The starting design is an antibody Fv set against a cysteine methyltransferase from Gammaproteobacteria.

Target sequence: MALSLDLKRSIWQVVASIPVGRVATYGQIASMAGQPGRARWVGRLLSELPQATTLPWHRVVNASGQITNPHALIQIQRLALEGIKVNNARLSLKQHQWQP

Starting design: VH: EVQLQESGPSLVKPSQTLSLTCSVTGDSVTSNMWSWIRKFPGNKLEYMGYILPSGSIYYHPSLKSRISITRDTSKNQYYLQLNSVTTEDTATYYCASNNLEVWGAGTTVTVSS VL: DIVLTQSPATLSVTPGDSVSLSCRASQSIFMELHWYQQKSHESPRLLIKYEFILHSGIPSRFSGSGSGTDFTLSINSVETEDFGMYFCQQTGTQPRTFGGGTKLEIK

Folding the sequences together gives this model.
Amino acid sequence: MALSLDLKRSIWQVVASIPVGRVATYGQIASMAGQPGRARWVGRLLSELPQATTLPWHRVVNASGQITNPHALIQIQRLALEGIKVNNARLSLKQHQWQP
Amino acid sequence: EVQLQESGPSLVKPSQTLSLTCSVTGDSVTSNMWSWIRKFPGNKLEYMGYILPSGSIYYHPSLKSRISITRDTSKNQYYLQLNSVTTEDTATYYCASNNLEVWGAGTTVTVSS
Amino acid sequence: DIVLTQSPATLSVTPGDSVSLSCRASQSIFMELHWYQQKSHESPRLLIKYEFILHSGIPSRFSGSGSGTDFTLSINSVETEDFGMYFCQQTGTQPRTFGGGTKLEIK
């Protein structure tokens, strides 16, 4: 089932707001976009983004701080460029989670 | 709260090196992406390059042979160096933050004999 | 490089008019189109990021729309402080490029 353009834009607006050096969880993004419980939809929508995008999909991780998407190596590299340390595909949400 | 201010010479002779400083207040020079942009006479803007929190750098391909962007964490500054300038490098130079959300005041540099 | 063509080059209006500024890209862009305002003797300021996202502190009379190659900045009921230059910028392809600008001036 496809999301409406308005719902997609709400999710992208929240993702675009994640500061450099901070991360958010899929569930956090969904909740802030008015779609609590829709974490899987956030993941699917982010997978539609062009590879070269500057929209910060790389700042989105799962609820345990783990990187589980098919492009994990690219995501880890982009997070490292922002000073975020990832060990065994996991980062510290305590240290890095966005608190808007 | 983040503020940026460019400083450097207003006049540079052809073939010399243009050196500019951007002073950052309200944020750490290592905590953000920092950019250099210039605006030519006639309102043409060019994205010259940027430095990332890791220290990794991007340069515009047309400038890659003559441009350098560096930073100094102890002074909370980052720098532009442009070698072998010509009159075509006459422009207003801006420093700017991530996604160009905050801009410095700009500094006009004239390249002239 | 992606070339951004802004039209018109100059737009003369009376305060209270609603206007649309065009930015056309030489290649399709997915969301990565941004808008800036620059008034005389000031630095540029960000208005709209990622095609439609209003930057913090920008009045709601500004909005962005478009897709593919055709993008529009709209100003609903122009105010006197809105006169100046408007630039679009793309970040979808390196190098990041700007349009040539539209001057919004008083009629």

Binder residues carry H: (heavy chain) or L: (light chain) and are numbered sequentially along each chain; unprefixed residues are the target's. The heavy chain sits over Val20, Leu81 and Glu82. The light chain spans a helix bearing Arg9, Trp12, Gln13 and Ala16, and the loop from Leu49 to Leu55. All structures and binding outcomes here are computed, not measured. Each mutant is made from, and compared with, the best design so far, initially the starting design.

Q: L:Glu32 hydrogen-bonds to Thr53 and Thr54, and L:Ile53 packs against Gln13. Would L:E32L with L:I53V make the complex more or less stable?

A: Far less stable, the prediction says. No reliable pose emerges. Leucine's side chain cannot hydrogen-bond to the threonines, a plausible cost, though either mutation could be responsible.

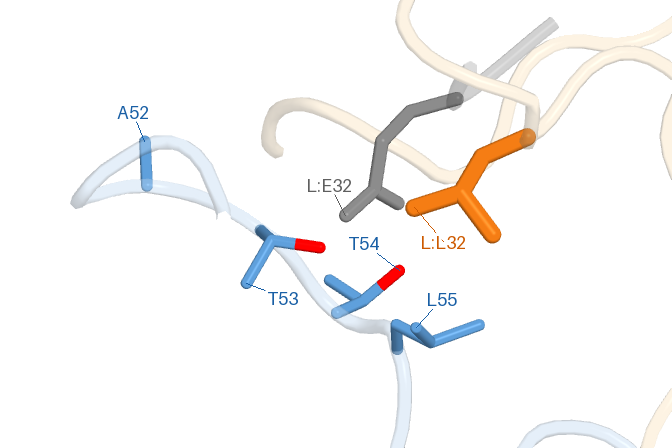
L:E32L beside Thr53 and Thr54, with the old side chain gray, the new one orange and target residues blue. Throughout, dashed lines are the polar contacts of just the one model drawn; the text goes by what most predictions agree on, which may be fewer bonds.

Q: L:Tyr50 rests on Ala16, Thr54 and Leu55 and hydrogen-bonds to Thr54. Does L:Y50L improve complementarity?

A: No, predicted binding worsens greatly. The binder cannot be placed with confidence, probably because leucine lacks both the broad ring and the hydroxyl.

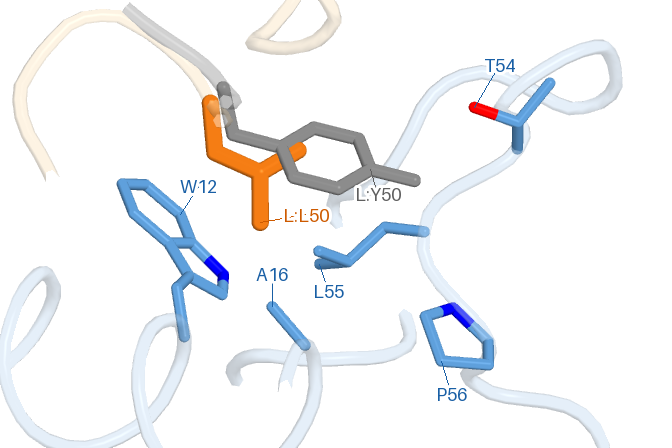
L:Y50L overlaid on the earlier pose, near Ala16, Thr54 and Leu55.

Q: H:Asn98 packs against Val20. Would H:N98S strengthen the grip?

A: No, modelled binding stays roughly where it was. Serine only grazes Val20, suggesting this contact contributes little.

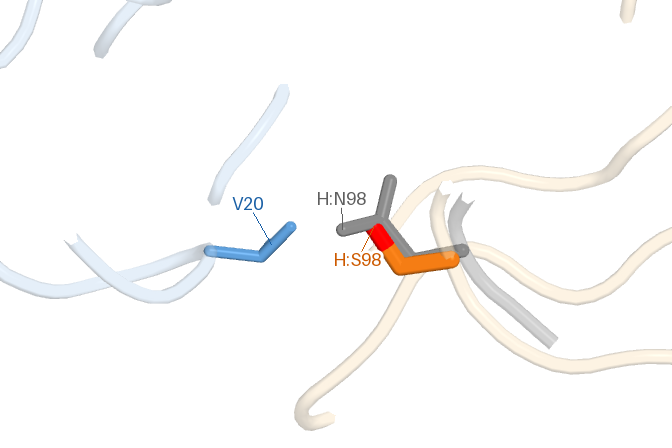
H:N98S beside Val20.

Q: H:Leu52 lies against Leu81, and L:Gly92 just brushes Ala52. Is binding impaired by H:L52Y with L:G92S?

A: Not at all; it is predicted to be greatly enhanced, and this becomes the best design so far. Both positions keep their partners, while H:Met33 now packs on Val20. A ring may cover Leu81 better, but this mutant cannot separate the mutations.

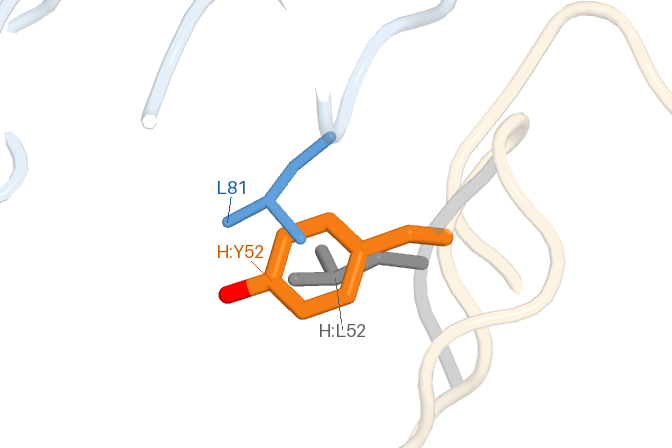
H:L52Y beside Leu81.

Q: L:Phe52 lies against Arg9 and Trp12. What's the verdict on L:F52L?

A: Unfavorable: much weaker predicted binding. Leucine hardly reaches Arg9, loses Trp12, and the pose shifts. A flat aromatic face likely suits these large, planar-ended side chains.

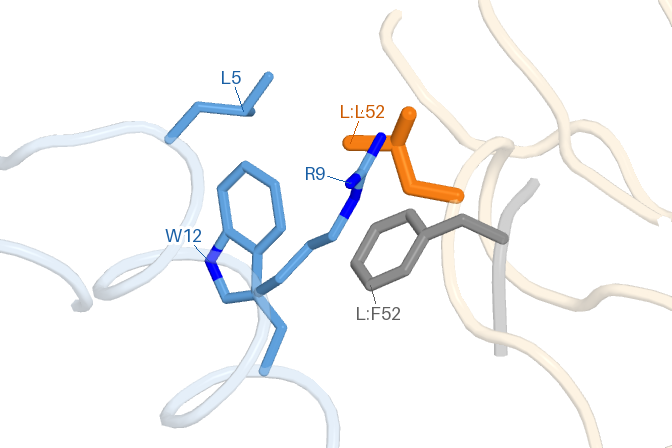
L:F52L near Arg9 and Trp12.

Q: L:Glu32 bonds to Thr53 and Thr54, while L:Ser92 skims Ala52. Would L:E32Q with L:S92G leave the complex more or less stable?

A: Less stable, as modelled. Glutamine keeps the hydrogen bonds but stops packing on Thr54, glycine still skims Ala52, and L:Tyr50 loses a bond to Thr54. The missing charge may matter, though the serine's removal clouds that reading.

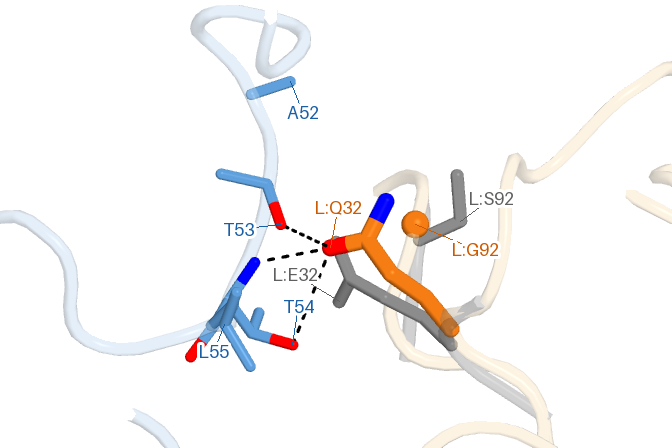
L:E32Q and L:S92G near Ala52, Thr53 and Thr54.

Q: H:Met33 packs on Val20. Does H:M33I improve complementarity?

A: Yes, predicted binding improves, making this the best design so far. Isoleucine keeps the contact, and its compact, less flexible shape may fit valine more snugly. The gain comes despite a lost salt bridge between L:Glu51 and Arg9.

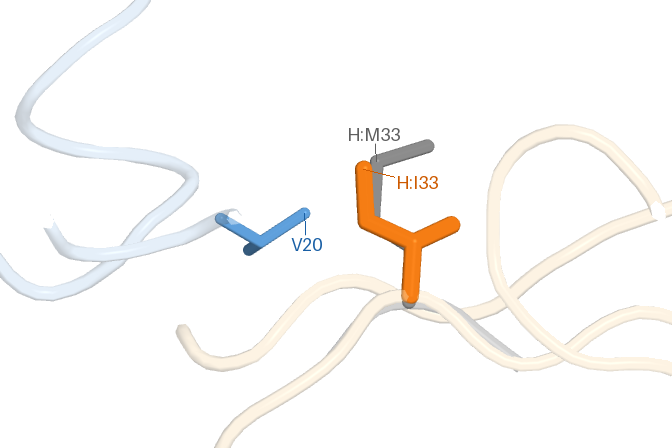
H:M33I beside Val20.

Q: H:Pro53 sits against Val20 and Glu82. Would H:P53K tighten the hold?

A: No, it sharply weakens the predicted grip. Although lysine could in principle pair with Glu82, no dependable pose forms. Proline's rigid ring probably shapes the loop as well as packing on Val20.

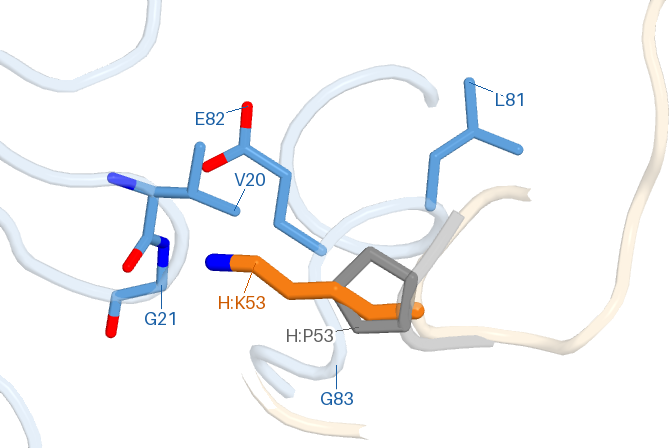
H:P53K overlaid on the earlier pose, near Val20 and Glu82.

Q: H:Tyr52 covers Leu81. Is binding impaired by H:Y52L?

A: Yes, severely, in the prediction. Leucine makes only glancing contact with Leu81. With L:Ser92 still present, this reversal isolates the tyrosine and suggests it drove much of the earlier paired gain.

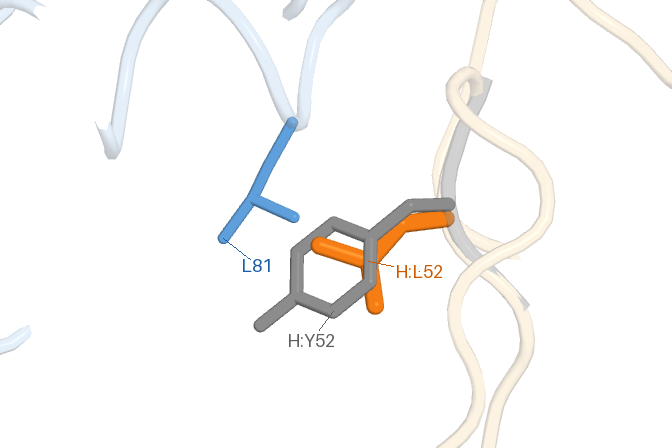
H:Y52L beside Leu81.

Q: L:Ile53 rests on Gln13. What's the verdict on L:I53Y?

A: Unfavorable: binding is predicted to be far weaker. Tyrosine still meets Gln13, and contacts form elsewhere with Trp12, Thr54 and Leu55, but L:Tyr50 loses its hydrogen bonding and packing with Thr54. The added bulk seems to dislodge that neighbor.

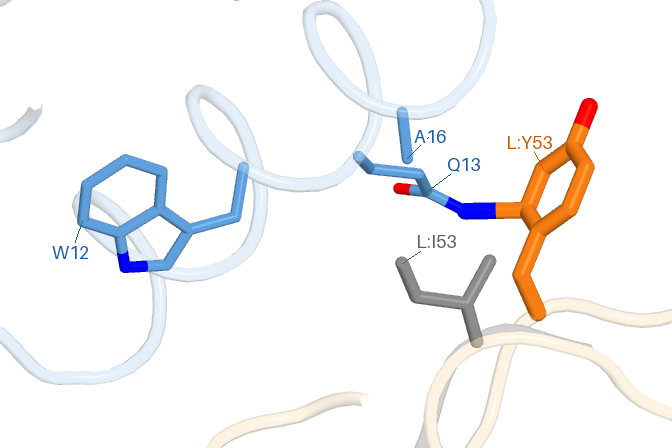
L:I53Y near Trp12, Gln13 and Ala16.

Q: H:Ser31 only brushes Val20. With H:S31D, would the complex be more or less stable?

A: About equally stable, as computed. Aspartate is just as peripheral, so its charge apparently finds little to interact with.

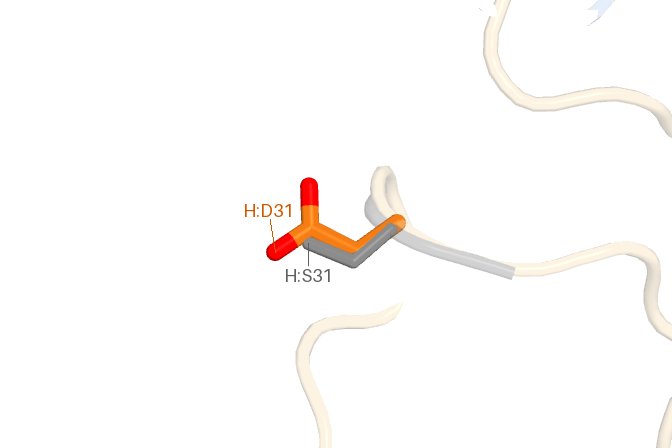
H:S31D, with no target residue close enough to draw.

Q: H:Ile33 packs against Val20. Does H:I33F improve the fit?

A: No, modelled binding worsens. Phenylalanine reaches both Val20 and Glu82, and the L:Glu51 salt bridge to Arg9 returns, but H:Pro53 comes off Val20. The ring probably crowds a spot better suited to a smaller hydrophobic group.

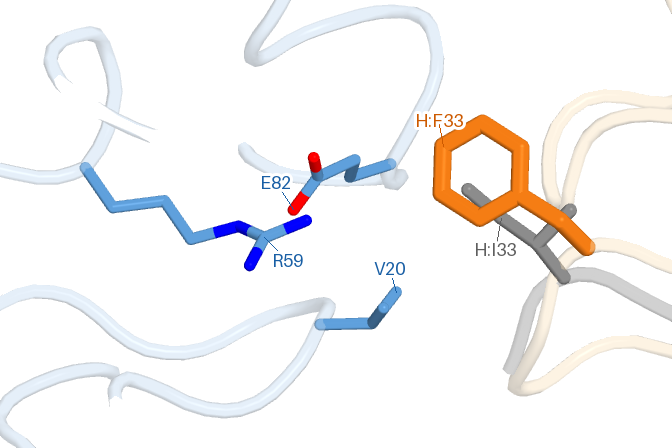
H:I33F near Val20, Arg59 and Glu82.

Q: L:Phe52 contacts Arg9 and Trp12. Would L:F52E strengthen the grip?

A: No, the predicted grip is much weaker. Glutamate forms a salt bridge with Arg9 but gives up Trp12, and L:Tyr50 loses packing and a hydrogen bond at Thr54. Charge pairing seems a poor substitute for aromatic packing here.

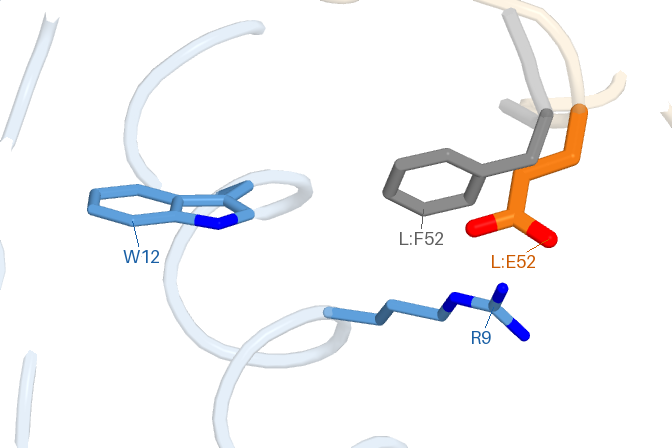
L:F52E near Arg9 and Trp12.

Q: H:Ser31 lies at the fringe of Val20. Is binding impaired by H:S31T?

A: No, it is preserved in the model. Threonine also scarcely meets Val20, consistent with a tolerant edge position.

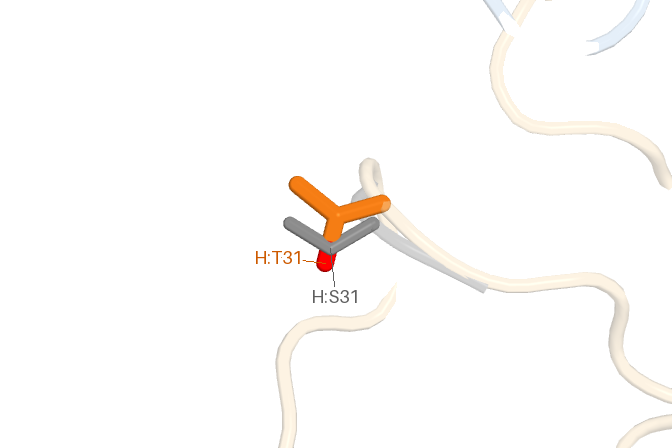
H:S31T, with no target residue near enough to show.

Q: H:Asn32 lightly touches Val20. What's the verdict on H:N32Y?

A: Unfavorable: much weaker predicted binding. Tyrosine finds no stable contact with the target. Losing so slight a contact does not explain the drop; the ring may disturb the loop carrying H:Ile33.

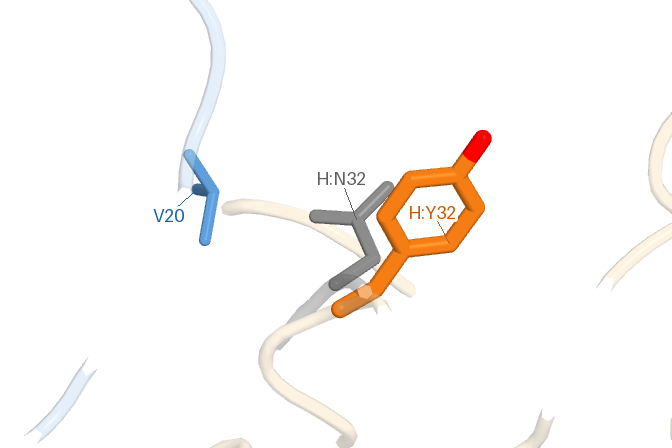
H:N32Y near Val20.

Q: L:Glu32 bonds to Thr53 and Thr54, and L:Phe52 rests on Arg9 and Trp12. Would L:E32Y with L:F52E make the complex more or less stable?

A: Far less stable, by prediction. The new tyrosine bonds to Thr53 and packs on Thr53 and Leu55, while the glutamate merely grazes Arg9 and Gln13. L:Tyr50 lets go of Thr54, although L:Thr91 gains a backbone bond there and L:Glu51 pairs with Arg9. L:F52E is very costly alone, so the effect of L:E32Y remains unclear.

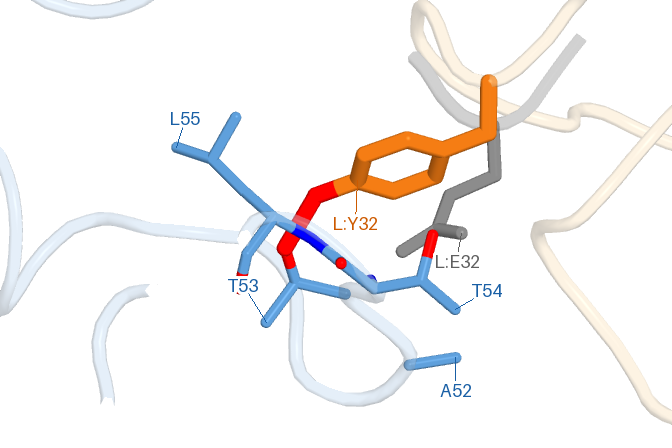
L:E32Y near Thr53, Thr54 and Leu55.

Q: L:Glu32 packs against and hydrogen-bonds to Thr53 and Thr54. Does L:E32D improve complementarity?

A: Yes, predicted binding improves, and this becomes the best design so far. Aspartate bonds to Thr53 and the Thr54 backbone, while L:Phe30 now packs on Thr53 and L:Thr91 on Thr54. The shorter acid may let its neighbors settle closer to the loop.

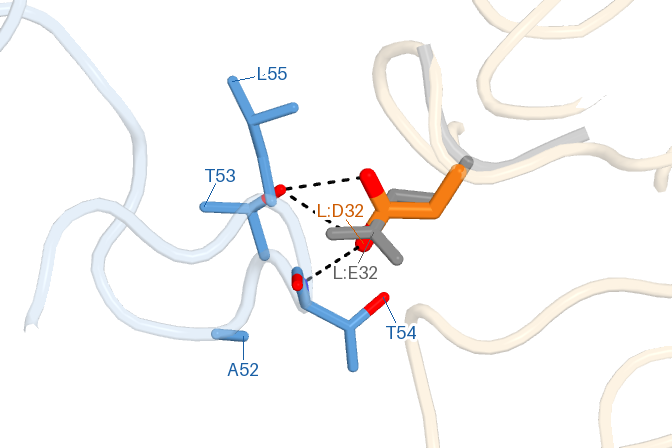
L:E32D beside Thr53 and Thr54.

Q: H:Tyr52 packs on Leu81, and L:Thr91 both packs on and bonds to Thr54. Would H:Y52G with L:T91H strengthen the grip?

A: No, the modelled grip weakens. Glycine hardly meets Leu81, and histidine hydrogen-bonds to Thr54 without packing on it. Lost packing is a likely cause, but the blame cannot be divided between the mutations.

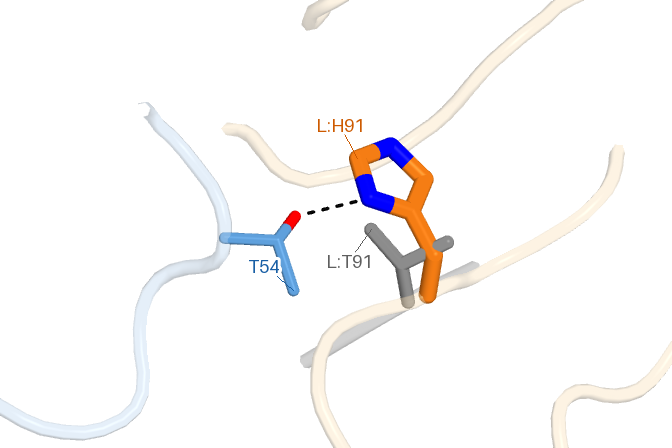
L:T91H beside Thr54.

The best design overall carries H:M33I, H:L52Y, L:E32D and L:G92S. It has a confidently modelled interface and is predicted to bind far better than the start.

Final design: VH: EVQLQESGPSLVKPSQTLSLTCSVTGDSVTSNIWSWIRKFPGNKLEYMGYIYPSGSIYYHPSLKSRISITRDTSKNQYYLQLNSVTTEDTATYYCASNNLEVWGAGTTVTVSS VL: DIVLTQSPATLSVTPGDSVSLSCRASQSIFMDLHWYQQKSHESPRLLIKYEFILHSGIPSRFSGSGSGTDFTLSINSVETEDFGMYFCQQTSTQPRTFGGGTKLEIK

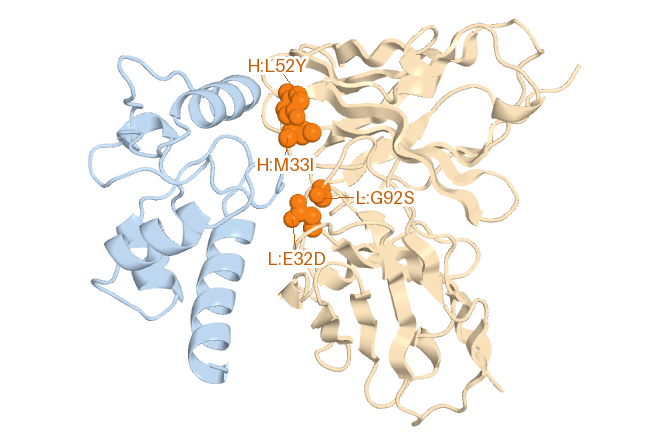
The whole final complex, with the target pale blue, the binder pale orange and side chains that differ from the start as orange spheres.

On the heavy chain, the predictions favor a close fit around Val20 and Leu81: compact, hydrophobic isoleucine at H:33, tyrosine at H:52 and proline at H:53, with H:Ser54 bonding to the Leu81 backbone. On the light chain, they favor phenylalanine at L:52 against Arg9 and Trp12, tyrosine at L:50 against Ala16, Thr54 and Leu55, and a short acid at L:32 bonding to the Thr53–Thr54 stretch, supported by L:Phe30 and L:Thr91. H:31 and H:98 tolerate the small polar replacements tried, and the value of L:Ser92 is unresolved.

The predictions argue against swapping the aromatics at H:52, L:50 or L:52 for leucine, adding bulky rings at H:32, H:33 or L:53, and giving up L:Phe52 or H:Pro53 for a charged residue, even one with an opposite charge nearby.